# Side-chain changes in a minibinder against GreB

The target was the bacterial transcription elongation factor GreB: MKTTTSSPGPSAPGRPRSSCYITPEGERTLQAELRYLWKVKRPEITRSVSEAAAQGDRSENAEYIYGKKQLREIDRRVRFLDKRLEALTVVHDLPRDQHKVFFGAWVTLQKEPEDNPEGETVEYRLVGPDEADISRGTLSIDAPLARSLLHREVDDEVRVTTPEGILTWRVTGIRYQPA

The starting design was a 94-residue minibinder: GEYKVVAKQVEASSGYDAYKEDNFHDYGYIIKVYKNGKRKLLADVVIDVGENTVEVDIEDIEFTDVTEEELEESFKLMIEKAEELAKELREKHQ

Folding the sequences together gives this model.
């Protein structure tokens, strides 16, 4: 049994809309997660919850309570993935002008130290927000650094404001082919 | 006979619900209704407080040794308690 109470209120908040682009690899990963949650994990947790409920007073059964929480978390993620996958645009094609930074580029950046042109170097691939993982070297197209990099070329400098101050990076490489 | 309603919060979680495009705070309760010291009803209740909505989801209702009158009264009391909790939680988040 479900009831809903809501206040009359303003239109939905004007939240910034995240980019709808994703790599083919990213789409496959999200589809695999959705399938796993719906076909494997949710049925497994449902069974565990039912078994815990059958063991007497479920109000004092930690496995029951925790399992119900897990089901709500799964359902929330599944609803999101289902809606999000319908809204995403998968970027299959490489750009015509591969000398510029666009979605899907691997961009090599060098931090500009005052006394050494061989300062810190990093590489990021610009990908969709739904697949980005900075620890694995991918950067969301929505991130401030990525926004600054779009349309740039080798030797361009970009500035990114951080809590520690403004960082300047130089673009030293752009590629669209895996290494 | 005298009825007693007990609600115990057993869970809380929060985050952003991208499907609803709204923040959420889920509060899980177990509500029990007793008559003369004997439990007549047990229900799982989840109250989801968003920025603009409050949803009450009542699940897994269990009646124990109830007459028709006891079923109706214990159900009514459980609903009233769930709605009371929802109102309190909405006010907490305003």
């Amino acid at each position: 049994m479900k009831t809903t109470t809501s206040s009359p209120g303003p239109s939905a908040p004007g939240r910034p809309r995240s980019s709808c682009y994703i790599t083919p690899e990213g789409e496959r990963t999200l589809q695999a997660e959705l399938r796993y949650l719906w076909k494997v994990k949710r049925p497994e947790i449902t069974r565990s919850v039912s078994e815990a409920a059958a063991q007497g007073d479920r109000s004092e059964n930690a496995e029951y309570i925790y399992g119900k929480k897990q089901l709500r978390e799964i359902d929330r993620r599944v609803r999101f993935l289902d809606k999000r996958l319908e809204a995403l645009t998968v970027v299959h094609d490489l750009p015509r002008d591969q000398h510029k930074v666009f979605f899907g580029a691997w961009v090599t950046l060098q931090k500009e130290p005052e006394d050494n042109p061989e300062g810190e170097t990093v590489e990021y691939r610009l990908v969709g927000p739904d697949e980005a993982d900075i620890s694995r070297g991918t950067l969301s197209i929505d991130a401030p650094l990525a926004r600054s990099l779009l349309h740039r070329e080798v030797d361009d400098e970009v500035r990114v404001t951080t809590p520690e101050g403004i960082l300047t990076w130089r673009v030293t490489g752009i590629r669209y082919q895996p290494a | 006979g005298e009825y007693k309603v007990v609600a115990k919060q057993v869970e809380a979680s929060s985050g952003y619900d991208a499907y609803k495009e709204d923040n959420f705070h889920d509060y899980g309760y177990i509500i029990k209704v007793y008559k003369n010291g004997k439990r007549k009803l047990l229900a799982d209740v989840v109250i989801d407080v968003g920025e603009n909505t409050v949803e009450v989801d009542i699940e897994d209702i269990e009646f124990t040794d109830v007459t028709e009158e006891e079923l109706e009264e214990s159900f009514k009391l459980m609903i009233e308690k769930a709605e009371e909790l929802a109102k309190e939680l909405r006010e907490k988040h305003q």

The binder's β-sheet lay across a helical, strongly basic stretch of GreB. There, the target's Lys68, Lys69, Arg72, Arg76, Arg79 and Lys83 were interspersed with Tyr64, Ile65 and Phe80. The site extended into the target loop from Asp57 to Glu60, and the binder's fourth strand initially paired with GreB's N-terminus. All structures and outcomes described here are computed predictions, untested by experiment.

Each trial altered the baseline, meaning the best design up to that point.

## Trial 1: tyrosine 16 to glutamine, asparagine 52 to leucine

The binder's Tyr16, in strand 1, rested against target Arg15, while its loop residue Asn52 grazed target Ser6, Ser7 and Pro13. Together, the changes were expected to reduce affinity. The variant could not be placed confidently on GreB, leaving the cause and each change's share unclear.

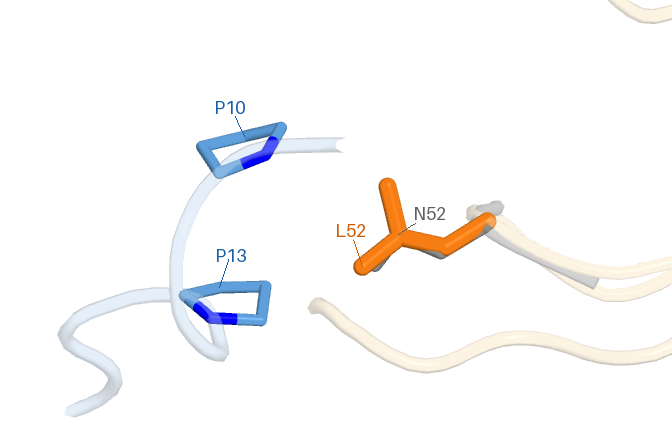
Asparagine 52 to leucine is overlaid on the earlier pose near target Pro10 and Pro13, with the old side chain gray, the new one orange and target residues blue. Dashes in these pictures mark polar contacts in a single prediction; the discussion ignores those that don't recur across predictions.

## Trial 2: leucine 42 to isoleucine

In binder strand 3, Leu42 only brushed target Asp57 and Arg58. With isoleucine, the modelled interface improved, and the change was carried forward. Ile42 and the binder's Ile30 now both packed against Arg58, and binder Lys8 gained a hydrogen bond to the backbone of target Ser59. Branching closer to the backbone probably fitted this target loop better.

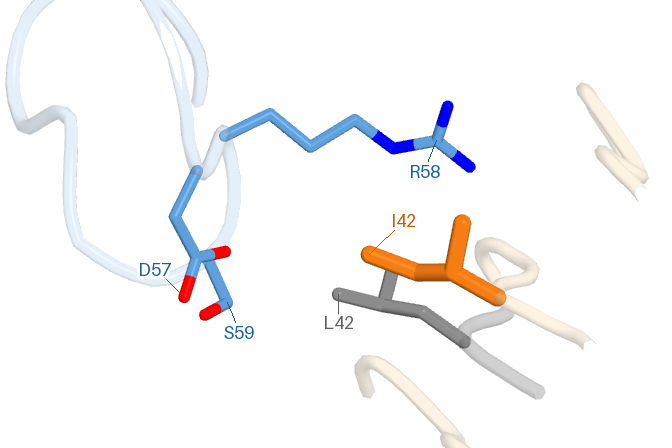
Leucine 42 to isoleucine is shown with target Asp57, Arg58 and Ser59.

## Trial 3: aspartate 26 to tyrosine

Asp26, in binder strand 2, formed salt bridges with target Arg72 and Arg76. Tyrosine was expected to hurt badly, and no reliable pose emerged. The change both removed a charge and added bulk, and the ring may have been too large to sit among the arginines.

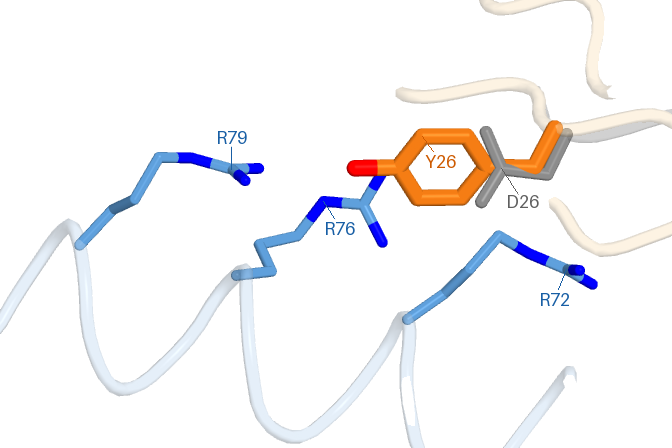
Aspartate 26 to tyrosine is overlaid on the earlier pose beside target Arg72, Arg76 and Arg79.

## Trial 4: valine 10 to tyrosine

The binder's Val10, in strand 1, made a hydrophobic contact with target Ile65. The modelled interface deteriorated with tyrosine. Tyr10 still touched Ile65, but binder Lys8, Glu11 and Ile30 each lost a contact, suggesting that the larger side chain displaced the surrounding sheet.

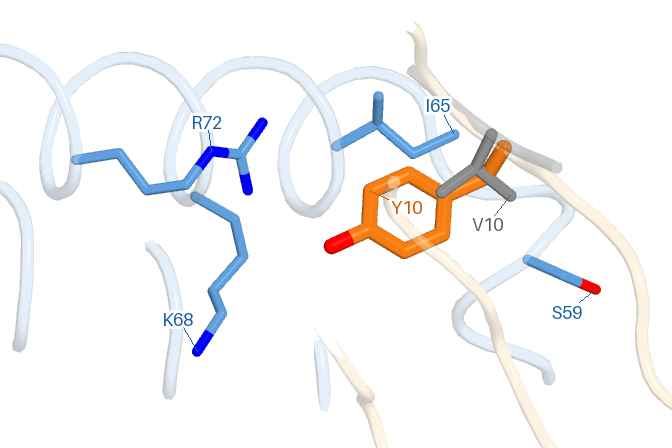
Valine 10 to tyrosine appears with target Ser59, Ile65, Lys68 and Arg72.

## Trial 5: alanine 18 to tyrosine, aspartate 60 to tryptophan

Both positions lay in binder loops. Ala18 touched target Phe80, while Asp60 made a backbone hydrogen bond to target Arg58, a hydrogen bond to Tyr64 and a salt bridge with Lys68. The pair was expected to reduce affinity sharply. The pose was uncertain, and either crowding or the loss of Asp60's polar contacts could have been responsible.

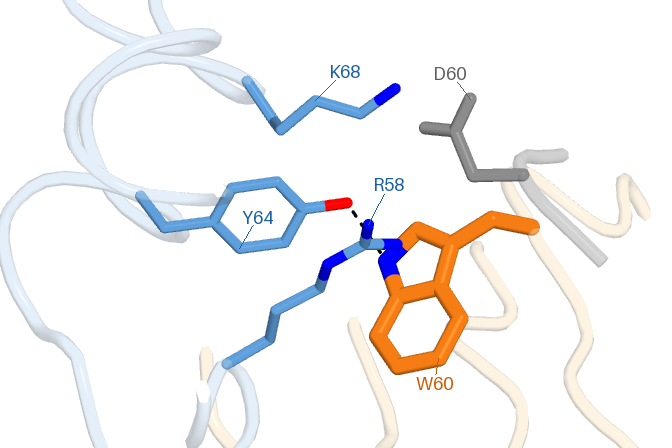
Aspartate 60 to tryptophan is shown with target Arg58, Tyr64 and Lys68.

## Trial 6: aspartate 60 to tyrosine

Here the binder's Asp60, which linked target Arg58, Tyr64 and Lys68, was changed alone. The modelled interface deteriorated severely. Tyr60 packed against Arg58 and hydrogen-bonded to it, but no longer engaged Tyr64 or Lys68, and binder Ile30 and Ile42 lost their packing against Arg58. A compact carboxylate seemed to suit this junction much better than an aromatic ring.

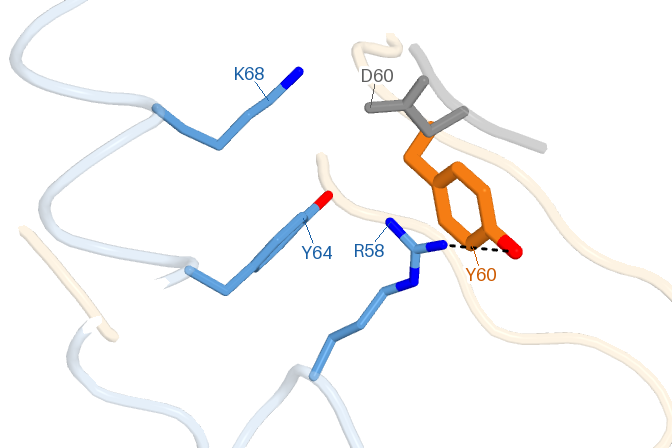
Aspartate 60 to tyrosine appears beside target Arg58, Tyr64 and Lys68.

## Trial 7: isoleucine 58 to methionine

Ile58, in binder strand 4, met target Met1 through packing and a hydrogen bond between backbones. Methionine was expected to hurt. Both contacts survived, so they did not explain the result. Elsewhere, contacts with GreB's N-terminus were gained, but binder Asp44 lost its salt bridges to target Arg58 and Lys68, possibly a poor exchange.

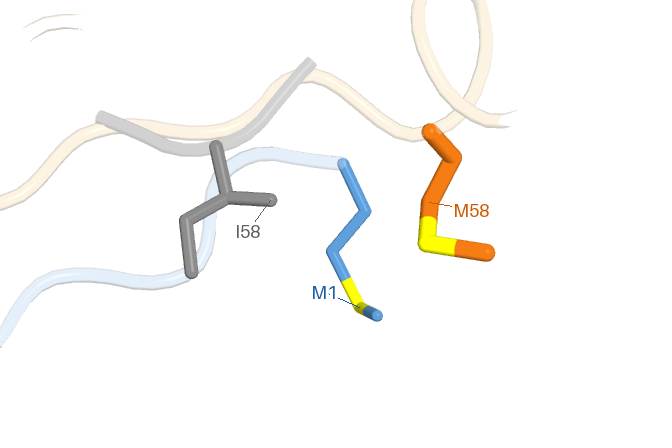
Isoleucine 58 to methionine is shown at target Met1, with the old binder overlaid on the new pose.

## Trial 8: valine 54 to threonine

Also in binder strand 4, Val54 paired its backbone with that of target Thr5. Threonine left predicted affinity about the same, and the baseline stood. The hydrogen bond persisted, presumably because a similarly shaped side chain preserved the strand.

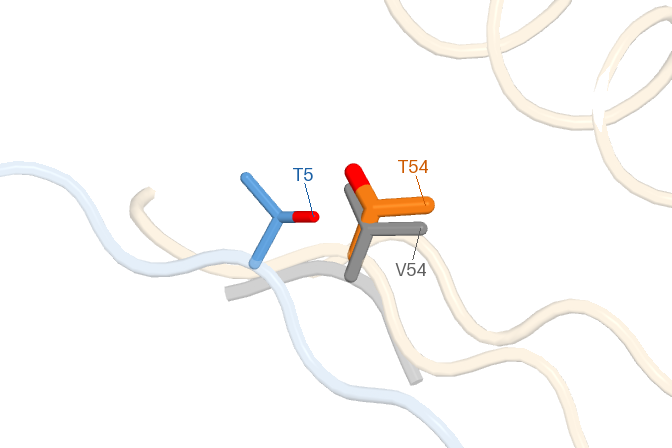
Valine 54 to threonine appears next to target Thr5.

## Trial 9: glycine 28 to methionine, glycine 50 to tyrosine

Neither the binder's Gly28, in strand 2, nor its loop residue Gly50 had a steady target contact. The two changes were expected to enhance affinity greatly, and both joined Ile42 in the baseline. Met28 packed against target Lys68 and Arg72, Tyr50 skimmed target Arg76, and binder Glu11 gained a salt bridge with target Lys69.

Lysine and arginine have hydrocarbon stems that a flexible, nonpolar side chain can lie against. Met28 may therefore have filled a gap, although neither change was tested alone.

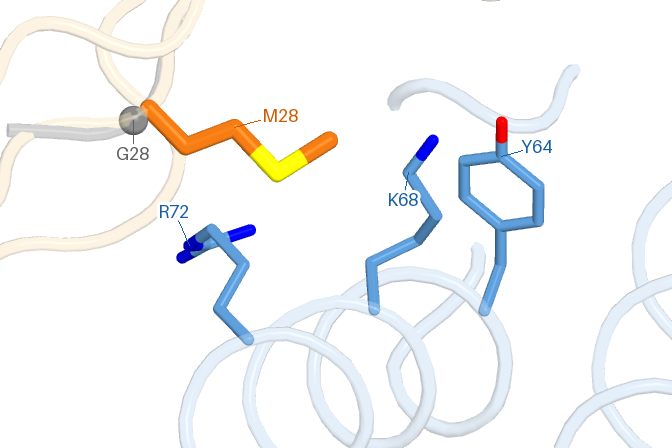
Glycine 28 to methionine is shown among target Tyr64, Lys68 and Arg72.

## Trial 10: lysine 32 to methionine, isoleucine 42 to asparagine

Lys32, in binder strand 2, formed a salt bridge with target Asp57 and a hydrogen bond with Ser59, while binder Ile42 leaned on target Arg58. The pair made little predicted difference and was not kept. Met32 had no lasting contact, but Asn42 made a backbone hydrogen bond to Arg58, perhaps an alternative way to hold that residue.

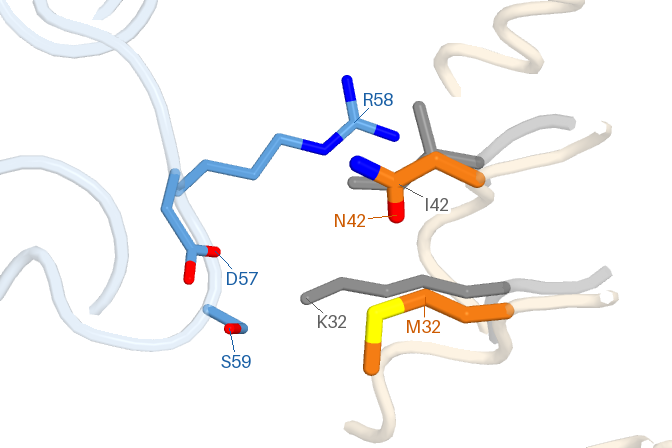
Lysine 32 to methionine and isoleucine 42 to asparagine appear with target Asp57, Arg58 and Ser59.

## Trial 11: lysine 32 to threonine

This trial changed only the binder's Lys32, the partner of target Asp57 and Ser59. Expected affinity held steady, as did the baseline. Thr32 kept neither contact, which suggested that they contributed little, as often happens when water competes for polar groups.

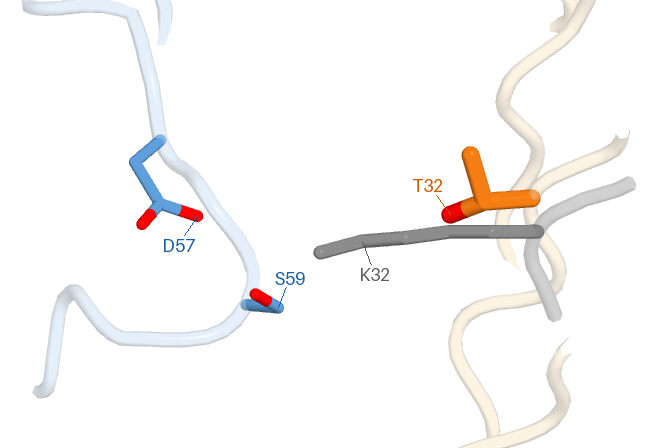
Lysine 32 to threonine is shown near target Asp57 and Ser59.

## Trial 12: tyrosine 19 to asparagine

From a binder loop, Tyr19 lay against target Arg79, Phe80 and Lys83. The modelled interface fared about as well with asparagine, and tyrosine stayed. Asn19 still touched Arg79 and Phe80 and added a hydrogen bond to the backbone of target Arg76, which may have offset the lost ring.

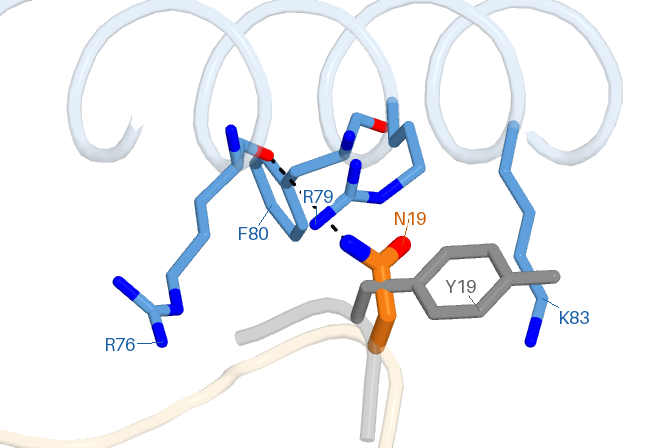
Tyrosine 19 to asparagine appears with target Arg76, Arg79, Phe80 and Lys83.

## Trial 13: aspartate 44 to glutamate, asparagine 52 to aspartate

Asp44, in binder strand 3, formed salt bridges with target Arg58 and Lys68 and met Tyr64 through packing and a hydrogen bond. Binder Asn52 had no steady partner. The combination was expected to reduce affinity. Glu44 kept Tyr64 and Lys68 but lost Arg58, while Asp52 paired its backbone with that of target Ser7. Binder Met28 shifted from target Arg72 toward Tyr64 and Ile65, possibly nudged by the longer acid.

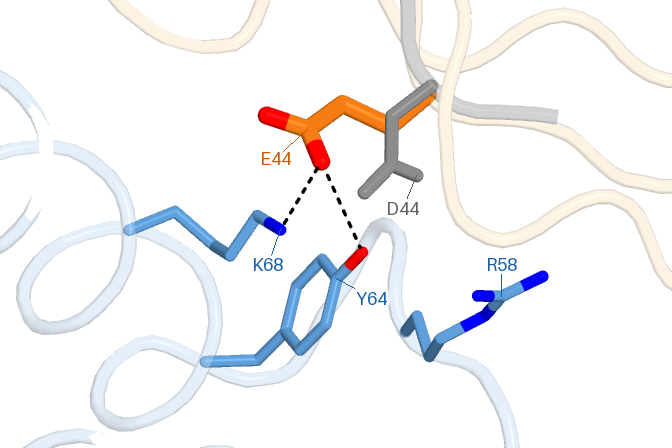
Aspartate 44 to glutamate is shown with target Arg58, Tyr64 and Lys68.

## Trial 14: aspartate 26 to serine, phenylalanine 75 to methionine

The binder's Asp26 bridged target Arg72 and Arg76, whereas Phe75, in the binder's helix, had no persistent target contact in this baseline. Predicted affinity was essentially unchanged, and neither change was kept. Ser26 only grazed the arginines, Met75 found no steady partner, and binder Tyr50 gained a hydrogen bond to Arg76. Size thus seemed more important than charge at position 26, though Tyr50, absent in trial 3, may have compensated.

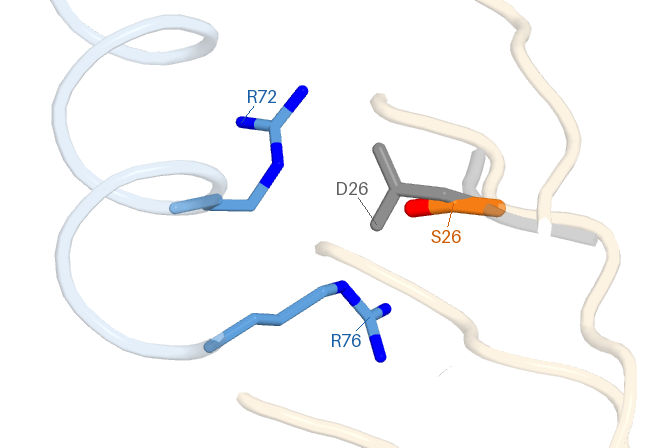
Aspartate 26 to serine appears beside target Arg72 and Arg76.

## Trial 15: glutamate 11 to aspartate, aspartate 44 to glutamate

Glu11, in binder strand 1, packed against target Ile65 and Lys69 and formed salt bridges with Lys69 and Arg72. Binder Asp44 held target Arg58, Tyr64 and Lys68. Swapping the acids was expected to hurt greatly, and the variant had no dependable pose. Because charge was conserved, side-chain length probably mattered, although Asp11 was never tested alone.

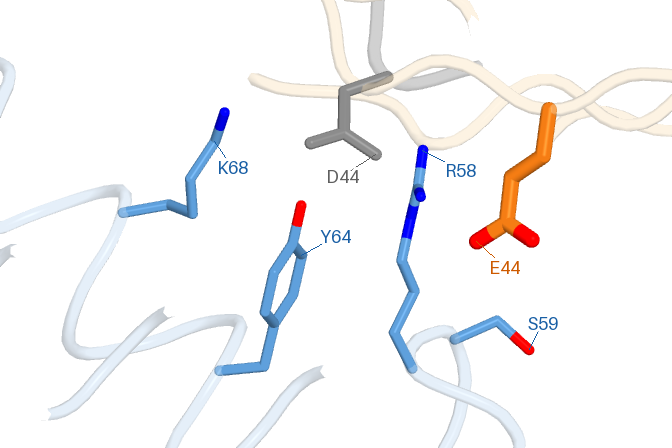
Aspartate 44 to glutamate is overlaid on the earlier pose near target Arg58, Ser59, Tyr64 and Lys68.

## Trial 16: aspartate 44 to glutamate, threonine 53 to serine

The binder's Asp44, which joined target Arg58, Tyr64 and Lys68, was changed alongside Thr53, a strand 4 residue with no steady contact in this baseline. The modelled interface deteriorated. Ser53 touched target Ser6, while Glu44 bridged target Lys68 and Arg72 but lost Arg58 and Tyr64. Binder Met28 again left Arg72. Every variant with Glu44 had fared worse, implicating its extra length without isolating it.

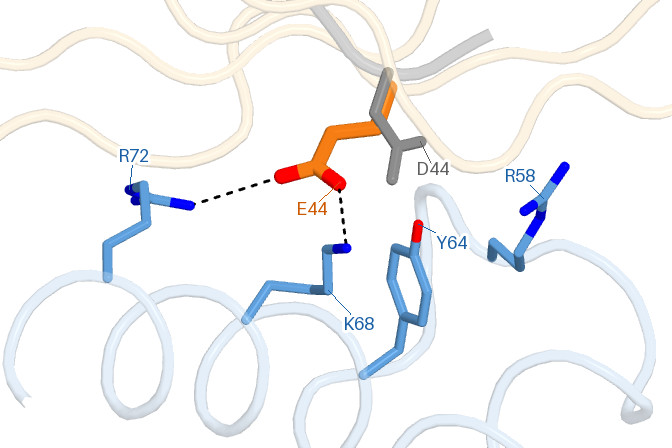
Aspartate 44 to glutamate appears with target Arg58, Tyr64, Lys68 and Arg72.

## The final design

The best design came from trial 9 and combined leucine 42 to isoleucine, glycine 28 to methionine and glycine 50 to tyrosine. Its interface was modelled with confidence, and it ranked far above the start.

Its sequence was: GEYKVVAKQVEASSGYDAYKEDNFHDYMYIIKVYKNGKRKLIADVVIDVYENTVEVDIEDIEFTDVTEEELEESFKLMIEKAEELAKELREKHQ

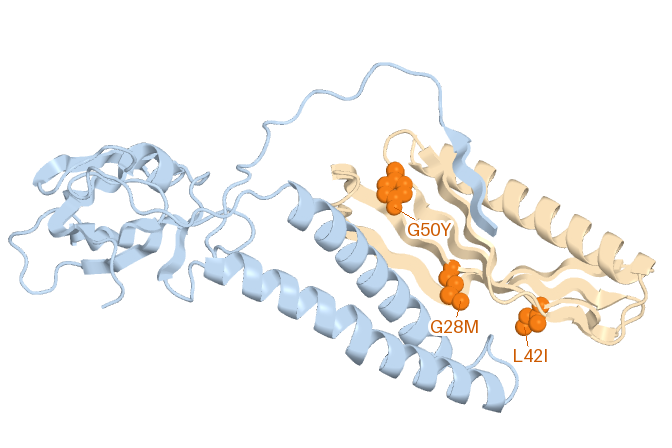
The final complex shows GreB in pale blue and the binder in pale orange, with side chains that differ from the start as orange spheres.

## What GreB wants from a binder

The predictions favored a sheet that met GreB's basic helix with acids of suitable length: Asp44 and Asp60 at target Arg58, Tyr64 and Lys68, and probably Glu11 at target Lys69 and Arg72. They also favored close nonpolar packing, with a compact Val10 against target Ile65, Ile42 rather than leucine against target Arg58, and Met28, introduced together with Tyr50, along target Lys68 and Arg72.

The models tolerated binder Asn19, Thr32 and Thr54, and, within paired changes, Ser26 and Asn42. They disfavored aromatic rings at binder positions 10, 26 and 60, methionine at 58, and every combination that lengthened the acid at 44.